The target was an SH3 domain-containing protein from Actinomycetes, possibly represented here by just one domain. The binding site combined a strand surface with neighbouring loops and presented a mixture of basic, acidic and hydrophobic side chains.

Target sequence: MSIRVLHDHDIPSRRAIRVRPGECVRVGERSPEWPAFVFVVTTNGEGWVPERHLDASRPEAIVCDDYDTQELPVGTGDLVEVLRSDDPSAWSWCRDRDGREGWVPHSALT

The binder was a nanobody of 113 residues, numbered sequentially along the chain rather than by an antibody scheme.

Starting nanobody: EVQLVESGGGVVQPGGSLRLSCVASRITSDDFVAAWYRQTPGNQRDWLATILDDDLAFYADSVKGRFTVSRDNAKNTVYLQMNSLRPEDTALYYCRDSDGDYWGQGTLVTVSS

Folding the sequences together gives this model.
């Protein structure tokens, strides 16, 4: 379903990571802005991952579900296709007109 | 709010060494994590190394064995020792902490003969 972007979303300058089931990651702080997310440190980089994708072990956790941290930069008025919505995190995986994909926060969509 | 200042960059020959410093304006909690990244024009920032609050360190494969991250908490400073430098290590180097999305202005490393 296509939706018109309501607010700009700029993405982090940090290169995205992907975590896969079975990976052991070090768990850091919960995001104050995005309470569903915790910071993780992996042997391939760092990023924000929804806590529900991790088991309950701390300070290290096992990844339970695959997650790609890639975000999609969007501008107000852009048309994006929503491929998958994730209500617990309040983000949706979208595709732009150039075929690029990534997460867009629901606060940027109508 | 944490302010980070990177320094120690410069021009060095291939095979040379540099030590970068990152000074934080305030000590964070026991969860303080410091990391080094580098960026070339037109690209996102690539992760290099993370040092945890217990001084356990993780490295990207591209720098493992050549770069060493360390910390001096008394000085609120994190270091990146870079050895056996190669032309592909030429980049703008950044440090960051895990408590927010804060970056310094970076320090430029140029590896050139």
């Amino acid at each position: 379903m296509s939706i018109r972007v309501l607010h700009d979303h700029d993405i982090p300058s940090r290169r995205a990571i992907r975590v896969r089931p079975g990976e052991c990651v070090r768990v850091g702080e919960r995001s104050p802005e995005w309470p569903a997310f915790v910071f993780v440190v992996t042997t391939n980089g760092e990023g924000w991952v929804p806590e529900r994708h991790l088991d309950a072990s701390r300070p290290e956790a096992i990844v339970c579900d695959d997650y790609d941290t890639q975000e999609l930069p969007v501008g107000t008025g852009d048309l994006v296709e929503v491929l998958r919505s994730d209500d617990p995190s309040a983000w949706s995986w979208c595709r732009d007109r150039d075929g690029r994909e990534g997460w867009v926060p629901h606060s940027a969509l109508t | 709010e944490v302010q980070l200042v990177e320094s120690g960059g410069g021009v060095v020959q291939p095979g040379g060494s540099l030590r970068l410093s990152c000074v934080a304006s305030r000590i964070t909690s026991d969860d303080f994590v410091a990391a080094w990244y580098r960026q070339t024009p037109g690209n996102q920032r690539d992760w290099l190394a993370t040092i945890l609050d217990d001084d356990l360190a993780f490295y990207a494969d591209s720098v493992k064995g050549r770069f060493t991250v360390s910390r001096d908490n008394a000085k609120n400073t994190v270091y990146l020792q870079m050895n056996s430098l190669r032309p592909e290590d030429t980049a703008l180097y950044y440090c960051r902490d895990s408590d927010g999305d804060y970056w310094g202005q970076g320090t430029l490393v140029t590896v050139s003969s």

The target's strands contributed R26 to E29, F39, V41, T42, G45, E46 and W48, and its loops contributed P12 to R15, T43 and N44. The nanobody approached with its framework as well as its CDRs: its W47 lay across target residues T43 to E46, and its D46 formed a salt bridge with target R15. Every structure and binding effect described here was computed, and none was measured. Each variant was built on, and compared with, the best design up to that point, called the template.

Due to S98Y, in CDR3, the predicted interaction was severely undermined. The serine had rested against target F39, whereas the tyrosine variant could not be placed reliably on the target. An aromatic ring can be a good partner for phenylalanine, but this position probably had too little room for one.

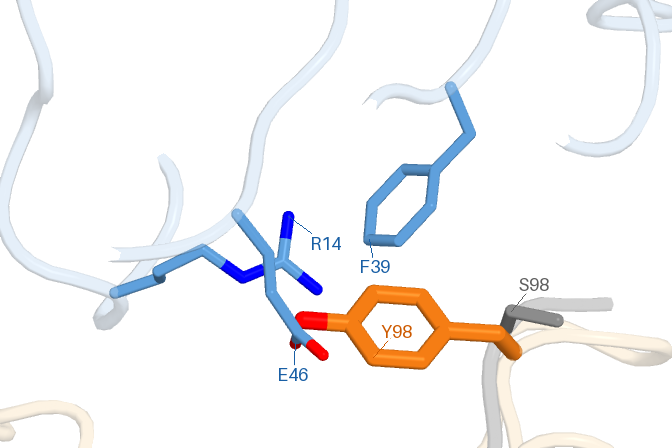
S98Y overlaid on the template's pose near target R14, F39 and E46, with the old side chain in gray, the new one in orange and target residues in blue. Throughout, dashed lines are the polar contacts of just the one model drawn; the text counts only contacts that most of the models share.

Introducing D53K into CDR2 sharply decreased the predicted affinity. The aspartate had formed a salt bridge with target R26, and with lysine no dependable binding mode emerged. Reversing the charge presumably turned an attraction to that arginine into a repulsion.

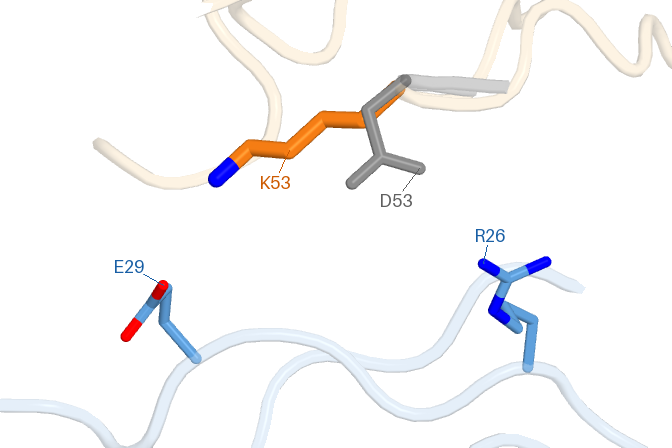
D53K overlaid on the template's pose, with target R26 and E29.

Next to the template, the variant carrying R96E and D99E, both in CDR3, was predicted to bind better. Binder R96 had sat near target R14, positive against positive, while E96 formed a salt bridge with it, although it also lay near the acidic target E46. At position 99, the aspartate had merely been close to target E29. The longer glutamate remained near that negative charge, but hydrogen-bonded to the E29 backbone and touched both E29 and F39. Target R14 also gained a backbone hydrogen bond from binder S98 and a contact with binder W103, while a few contacts elsewhere dropped away. Relieving the repulsion at R14 is an attractive explanation, but the mutations came together and cannot be credited separately. Both entered the template.

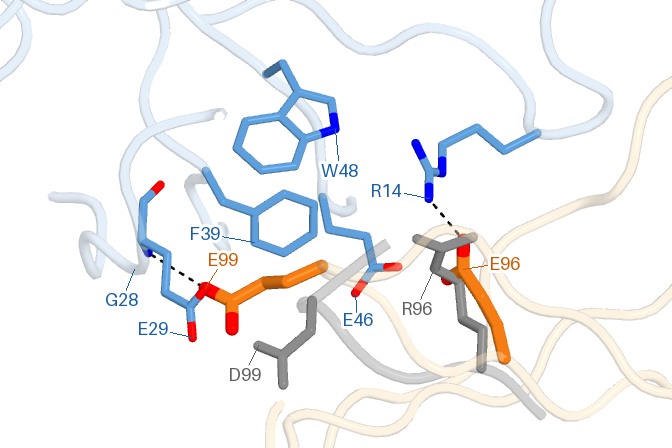
R96E and D99E among target R14, G28, E29, F39, E46 and W48.

The V33Y variant, altered in CDR1, was expected to bind much less strongly. The valine had made no consistent contact with the target, whereas the tyrosine reached target G28, F39 and V41. These added contacts do not explain the loss. Possibly the ring took up space that the surrounding residues needed to seat properly.

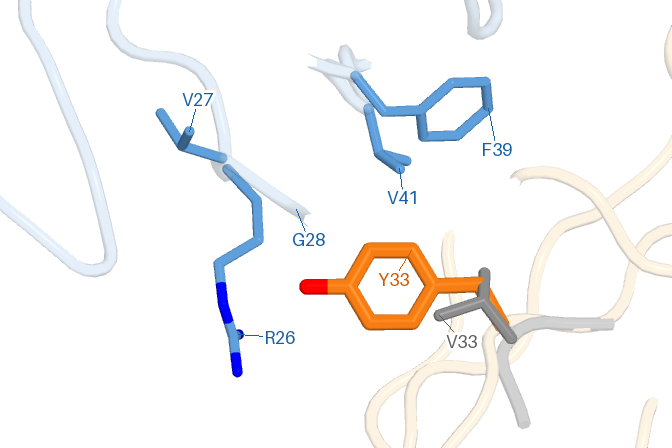
V33Y beside target R26, V27, G28, F39 and V41.

Once E99V was made in CDR3, the modelled interaction was weakened. Valine still touched target E29 and removed the neighbouring negative charge, but it lost the hydrogen bond to the E29 backbone and the contact with target F39. The glutamate's reach and polar tip seem to have been worth more than the repulsion cost.

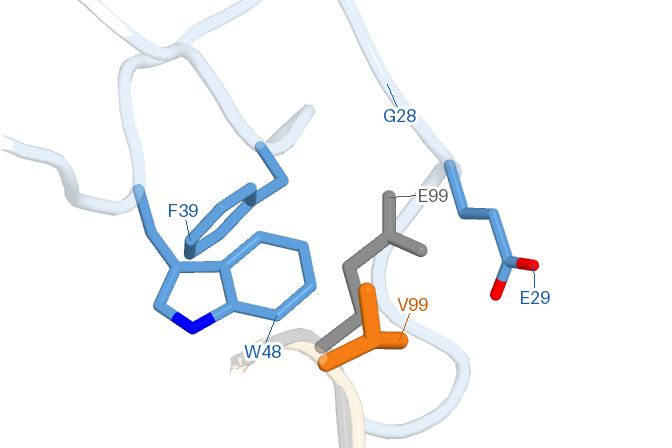
E99V with target G28, E29, F39 and W48.

Due to S98I, the computed interaction suffered heavily. In this template, the CDR3 serine hydrogen-bonded to target E46, made a backbone hydrogen bond with R14 and leaned on F39. The isoleucine variant had no trustworthy placement. As with tyrosine, a larger side chain probably did not fit, and isoleucine also had no hydroxyl to offer E46.

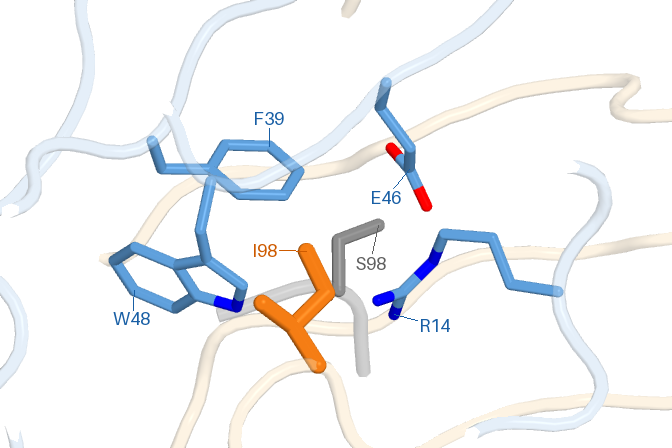
S98I with target R14, F39, E46 and W48.

Introducing D54L into CDR2 lowered the predicted affinity. By this stage binder D54 was forming a salt bridge with target R26, the role D53 had played in the starting design. Leucine made no lasting contact with the target, so the loss of the charge pair was the likely cause.

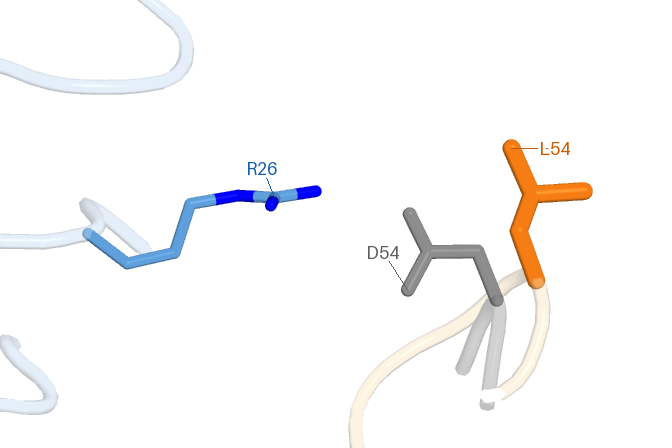
D54L next to target R26.

Compared with the template, the variant combining T50R in CDR2 with E96D in CDR3 was predicted to bind far worse. Binder T50 had touched target V41 and hydrogen-bonded to E46, while binder E96 had paired with target R14. The variant yielded no reliable complex. Arginine might have been too large for the threonine's place, or aspartate too short for the salt bridge, and this variant alone could not distinguish the two.

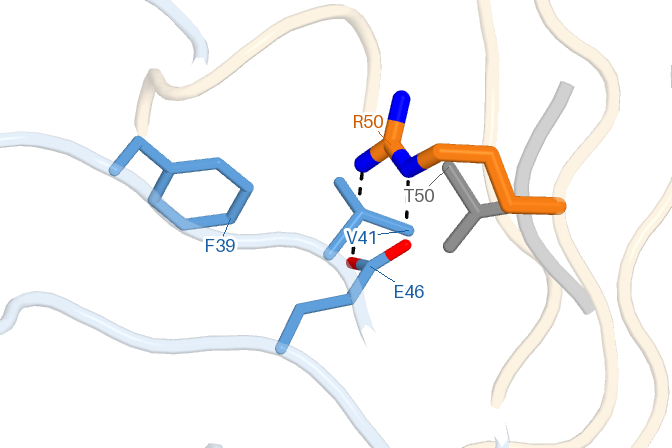
T50R with target F39, V41 and E46.

The S98T variant was expected to bind less strongly. Threonine kept the backbone hydrogen bond with target R14 and the contact with F39, but lost the hydrogen bond to E46. Packing against E46 also shifted from binder Y37 to binder T50. The extra methyl group may have turned the hydroxyl away from its partner. This conservative change cost less than tyrosine or isoleucine had, consistent with a tight space best suited to serine.

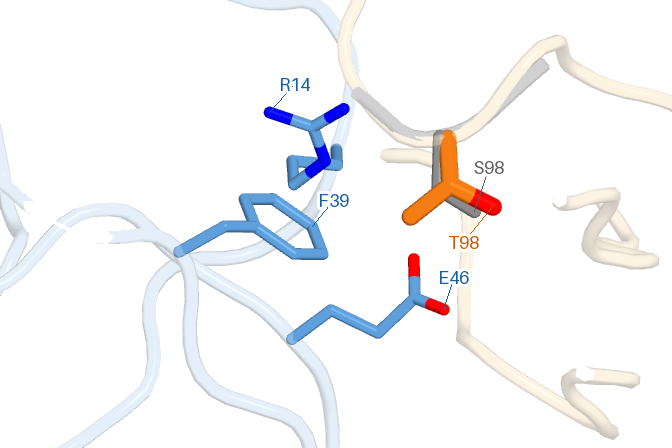
S98T with target R14, F39 and E46.

Once F58T was made in CDR2, the predicted interaction was strengthened. Both the phenylalanine and the threonine touched target V41, so the difference seemed to lie around them. Binder T50 gained packing against target E46 and binder L52 against G28. On the other side of the ledger, binder D53 came near the acidic target E29, and framework residues Y37, Q44 and R45 gave up some contacts with the target's S13 to R15 loop. The smaller side chain may have let CDR2 settle closer to the strands. F58T was carried forward.

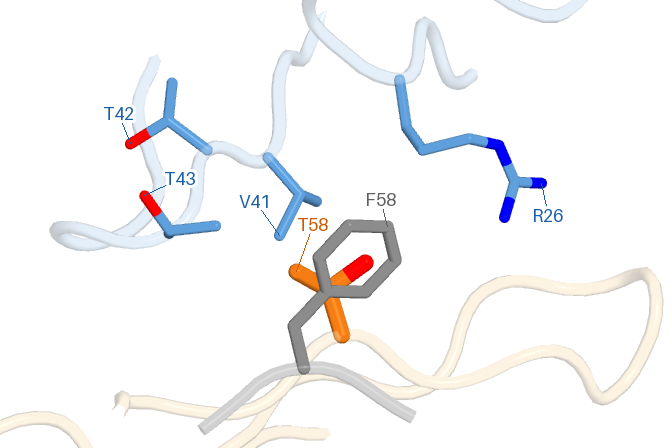
F58T with target R26, V41, T42 and T43.

Due to D54H, the modelled interaction was badly undermined. The aspartate's salt bridge with target R26 gave way to a complex that could not be modelled with any certainty. Histidine is polar but supplies no negative charge, which was probably what the arginine required.

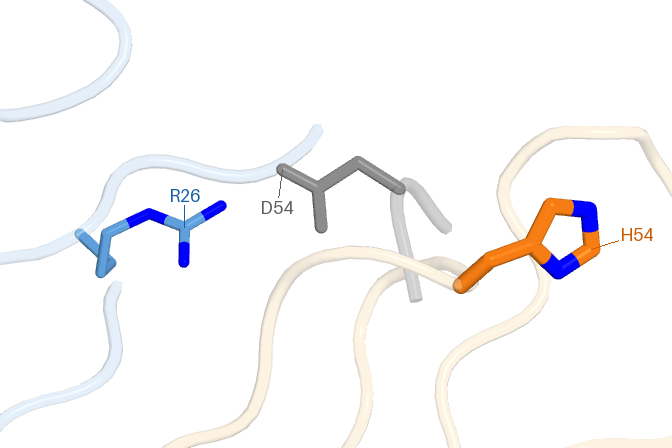
D54H overlaid on the template's pose, with target R26.

Introducing E96D on its own greatly decreased the predicted affinity. The glutamate had bridged to target R14, and the aspartate variant found no convincing position on the target. Since the charge was unchanged, length probably mattered: a side chain shorter by one methylene may not have reached R14 while still lying near target E46. This mutation could by itself have accounted for the earlier result with T50R, leaving the effect of that arginine unknown.

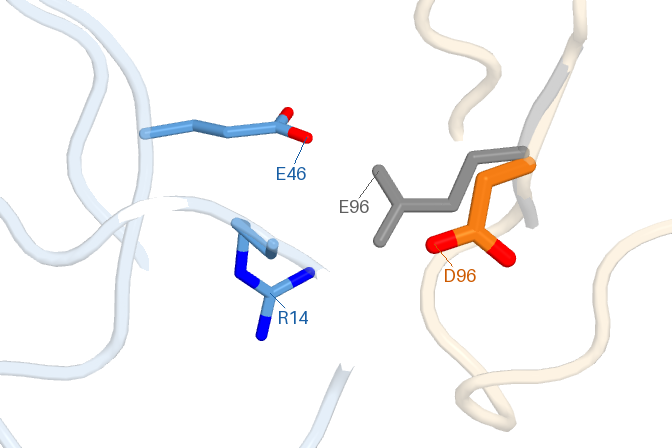
E96D overlaid on the template's pose, with target R14 and E46.

Relative to the template, the D54Q variant was predicted to bind far worse. Glutamine made no persistent target contact in place of the salt bridge with R26. Binder L52 also lost touch with target G28, although binder E99 picked up F39. Leucine, histidine and glutamine differ widely but all lack a negative charge, which points to charge as the requirement here. The contacts do not show why glutamine cost more than leucine.

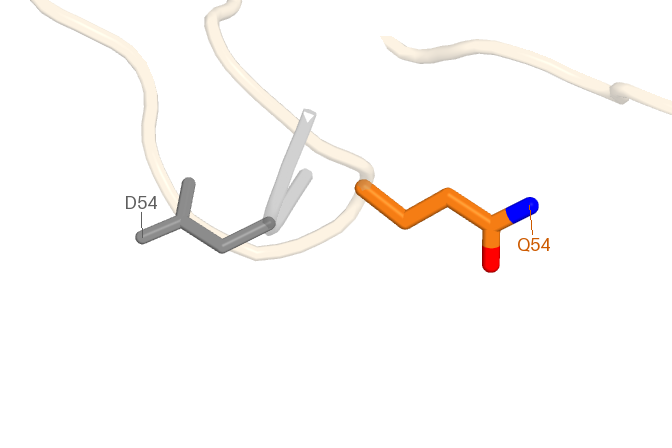
D54Q with the template laid onto the variant's pose, where no target residue is near enough to be drawn.

The T58R variant was expected to bind much more weakly. The threonine had sat against target V41, and with arginine the binding mode became uncertain. A long cationic side chain is a poor match for valine and may also have been repelled by target R26. Together with the phenylalanine result, this suggested a preference for something compact.

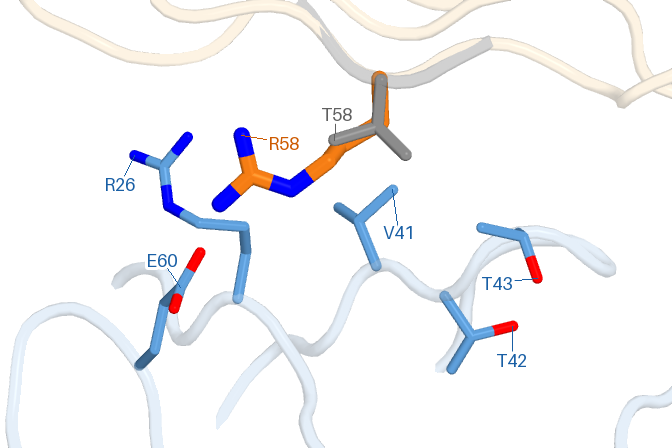
T58R overlaid on the template's pose, with target R26, V41, T42, T43 and E60.

Once L52V in CDR2 and E99D in CDR3 were made, the computed interaction was greatly weakened. Binder L52 had spanned target R26, G28 and V41, and in this template binder E99 touched target W48 while lying near E29. No well-defined complex was obtained. Both mutations shortened a contacting side chain, so either or both could have been responsible.

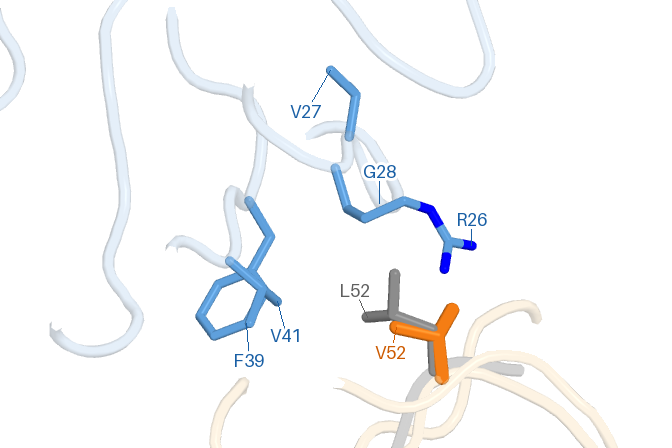
L52V overlaid on the template's pose, with target R26, V27, G28, F39 and V41.

Due to G100R, in CDR3, the predicted interaction was reinforced. Neither the glycine nor the arginine made a stable contact with the target. Binder E99 gained a contact with target F39, and binder T50 lost its packing against E46. These shifts hardly explain the gain, which may have been indirect, since replacing glycine restricts a loop's flexibility. G100R joined the template.

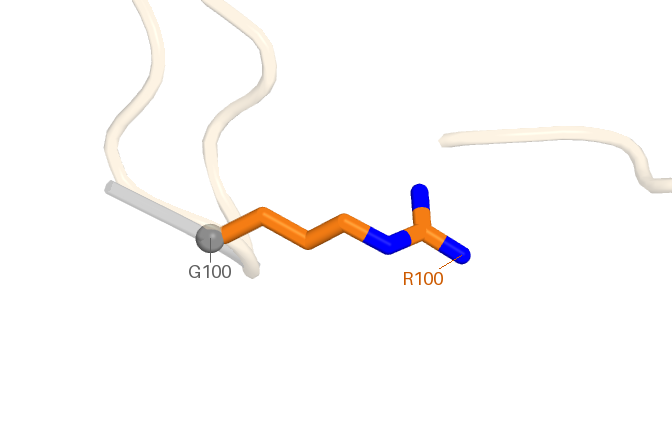
G100R, with no target residue near enough to be drawn.

Introducing L52V and L56H together into CDR2 strongly reduced the predicted affinity. Binder L52 had covered target R26, G28 and V41, and binder L56 had also lain against R26. The variant could not be positioned with confidence. The leucines probably gave the arginine's aliphatic stem a nonpolar surface to rest on. L52V was common to this variant and the one with E99D, but it was never tested alone, so its role remained a suspicion.

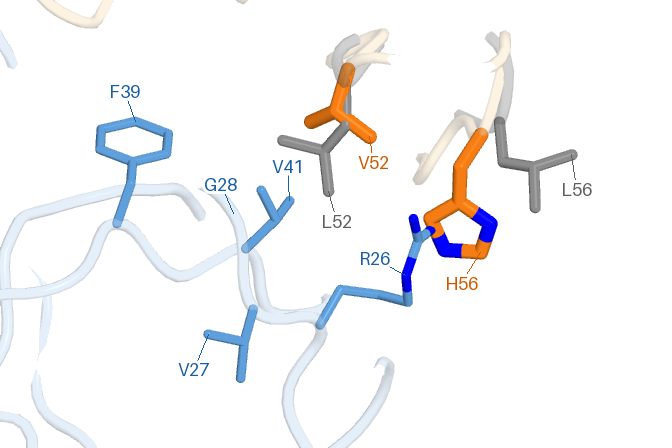
L52V and L56H overlaid on the template's pose, with target R26, V27, G28, F39 and V41.

The best design overall carried F58T, R96E, D99E and G100R. It was predicted to bind far better than the starting nanobody, and its interface was modelled with confidence.

Final nanobody: EVQLVESGGGVVQPGGSLRLSCVASRITSDDFVAAWYRQTPGNQRDWLATILDDDLATYADSVKGRFTVSRDNAKNTVYLQMNSLRPEDTALYYCEDSERDYWGQGTLVTVSS

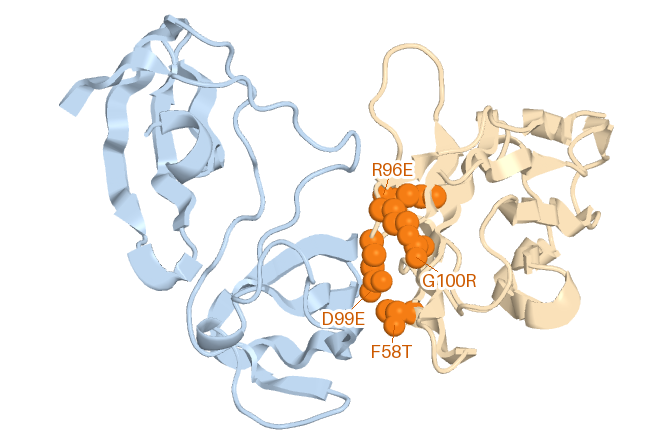
The final complex, with the target in pale blue, the binder in pale orange and the side chains that differ from the start as orange spheres.

Taken together, the predictions favored a binder that met the target's arginines with acidic side chains: glutamate at position 96 for R14, and aspartate at 54 for R26. Binder D46 paired with target R15 in both the first and final models, though it was never varied, and the same was true of W47 lying across target T43 to E46. Around target F39, V41 and E46, the models favored small hydroxyl side chains, serine at 98 and threonine at 58, alongside the hydrogen bonds from binder Y37 and T50 to E46. Glutamate did better than valine at 99, where it finally rested on target F39 and W48. The leucines at 52 and 56 appeared worth keeping against target R26, on less direct evidence, and arginine was preferred to glycine at 100 without a direct contact. The predictions argued against removing or reversing the negative charge near R26, shortening the glutamate at 96, and adding bulk at 33, 58 or 98, even where a larger side chain made more contacts.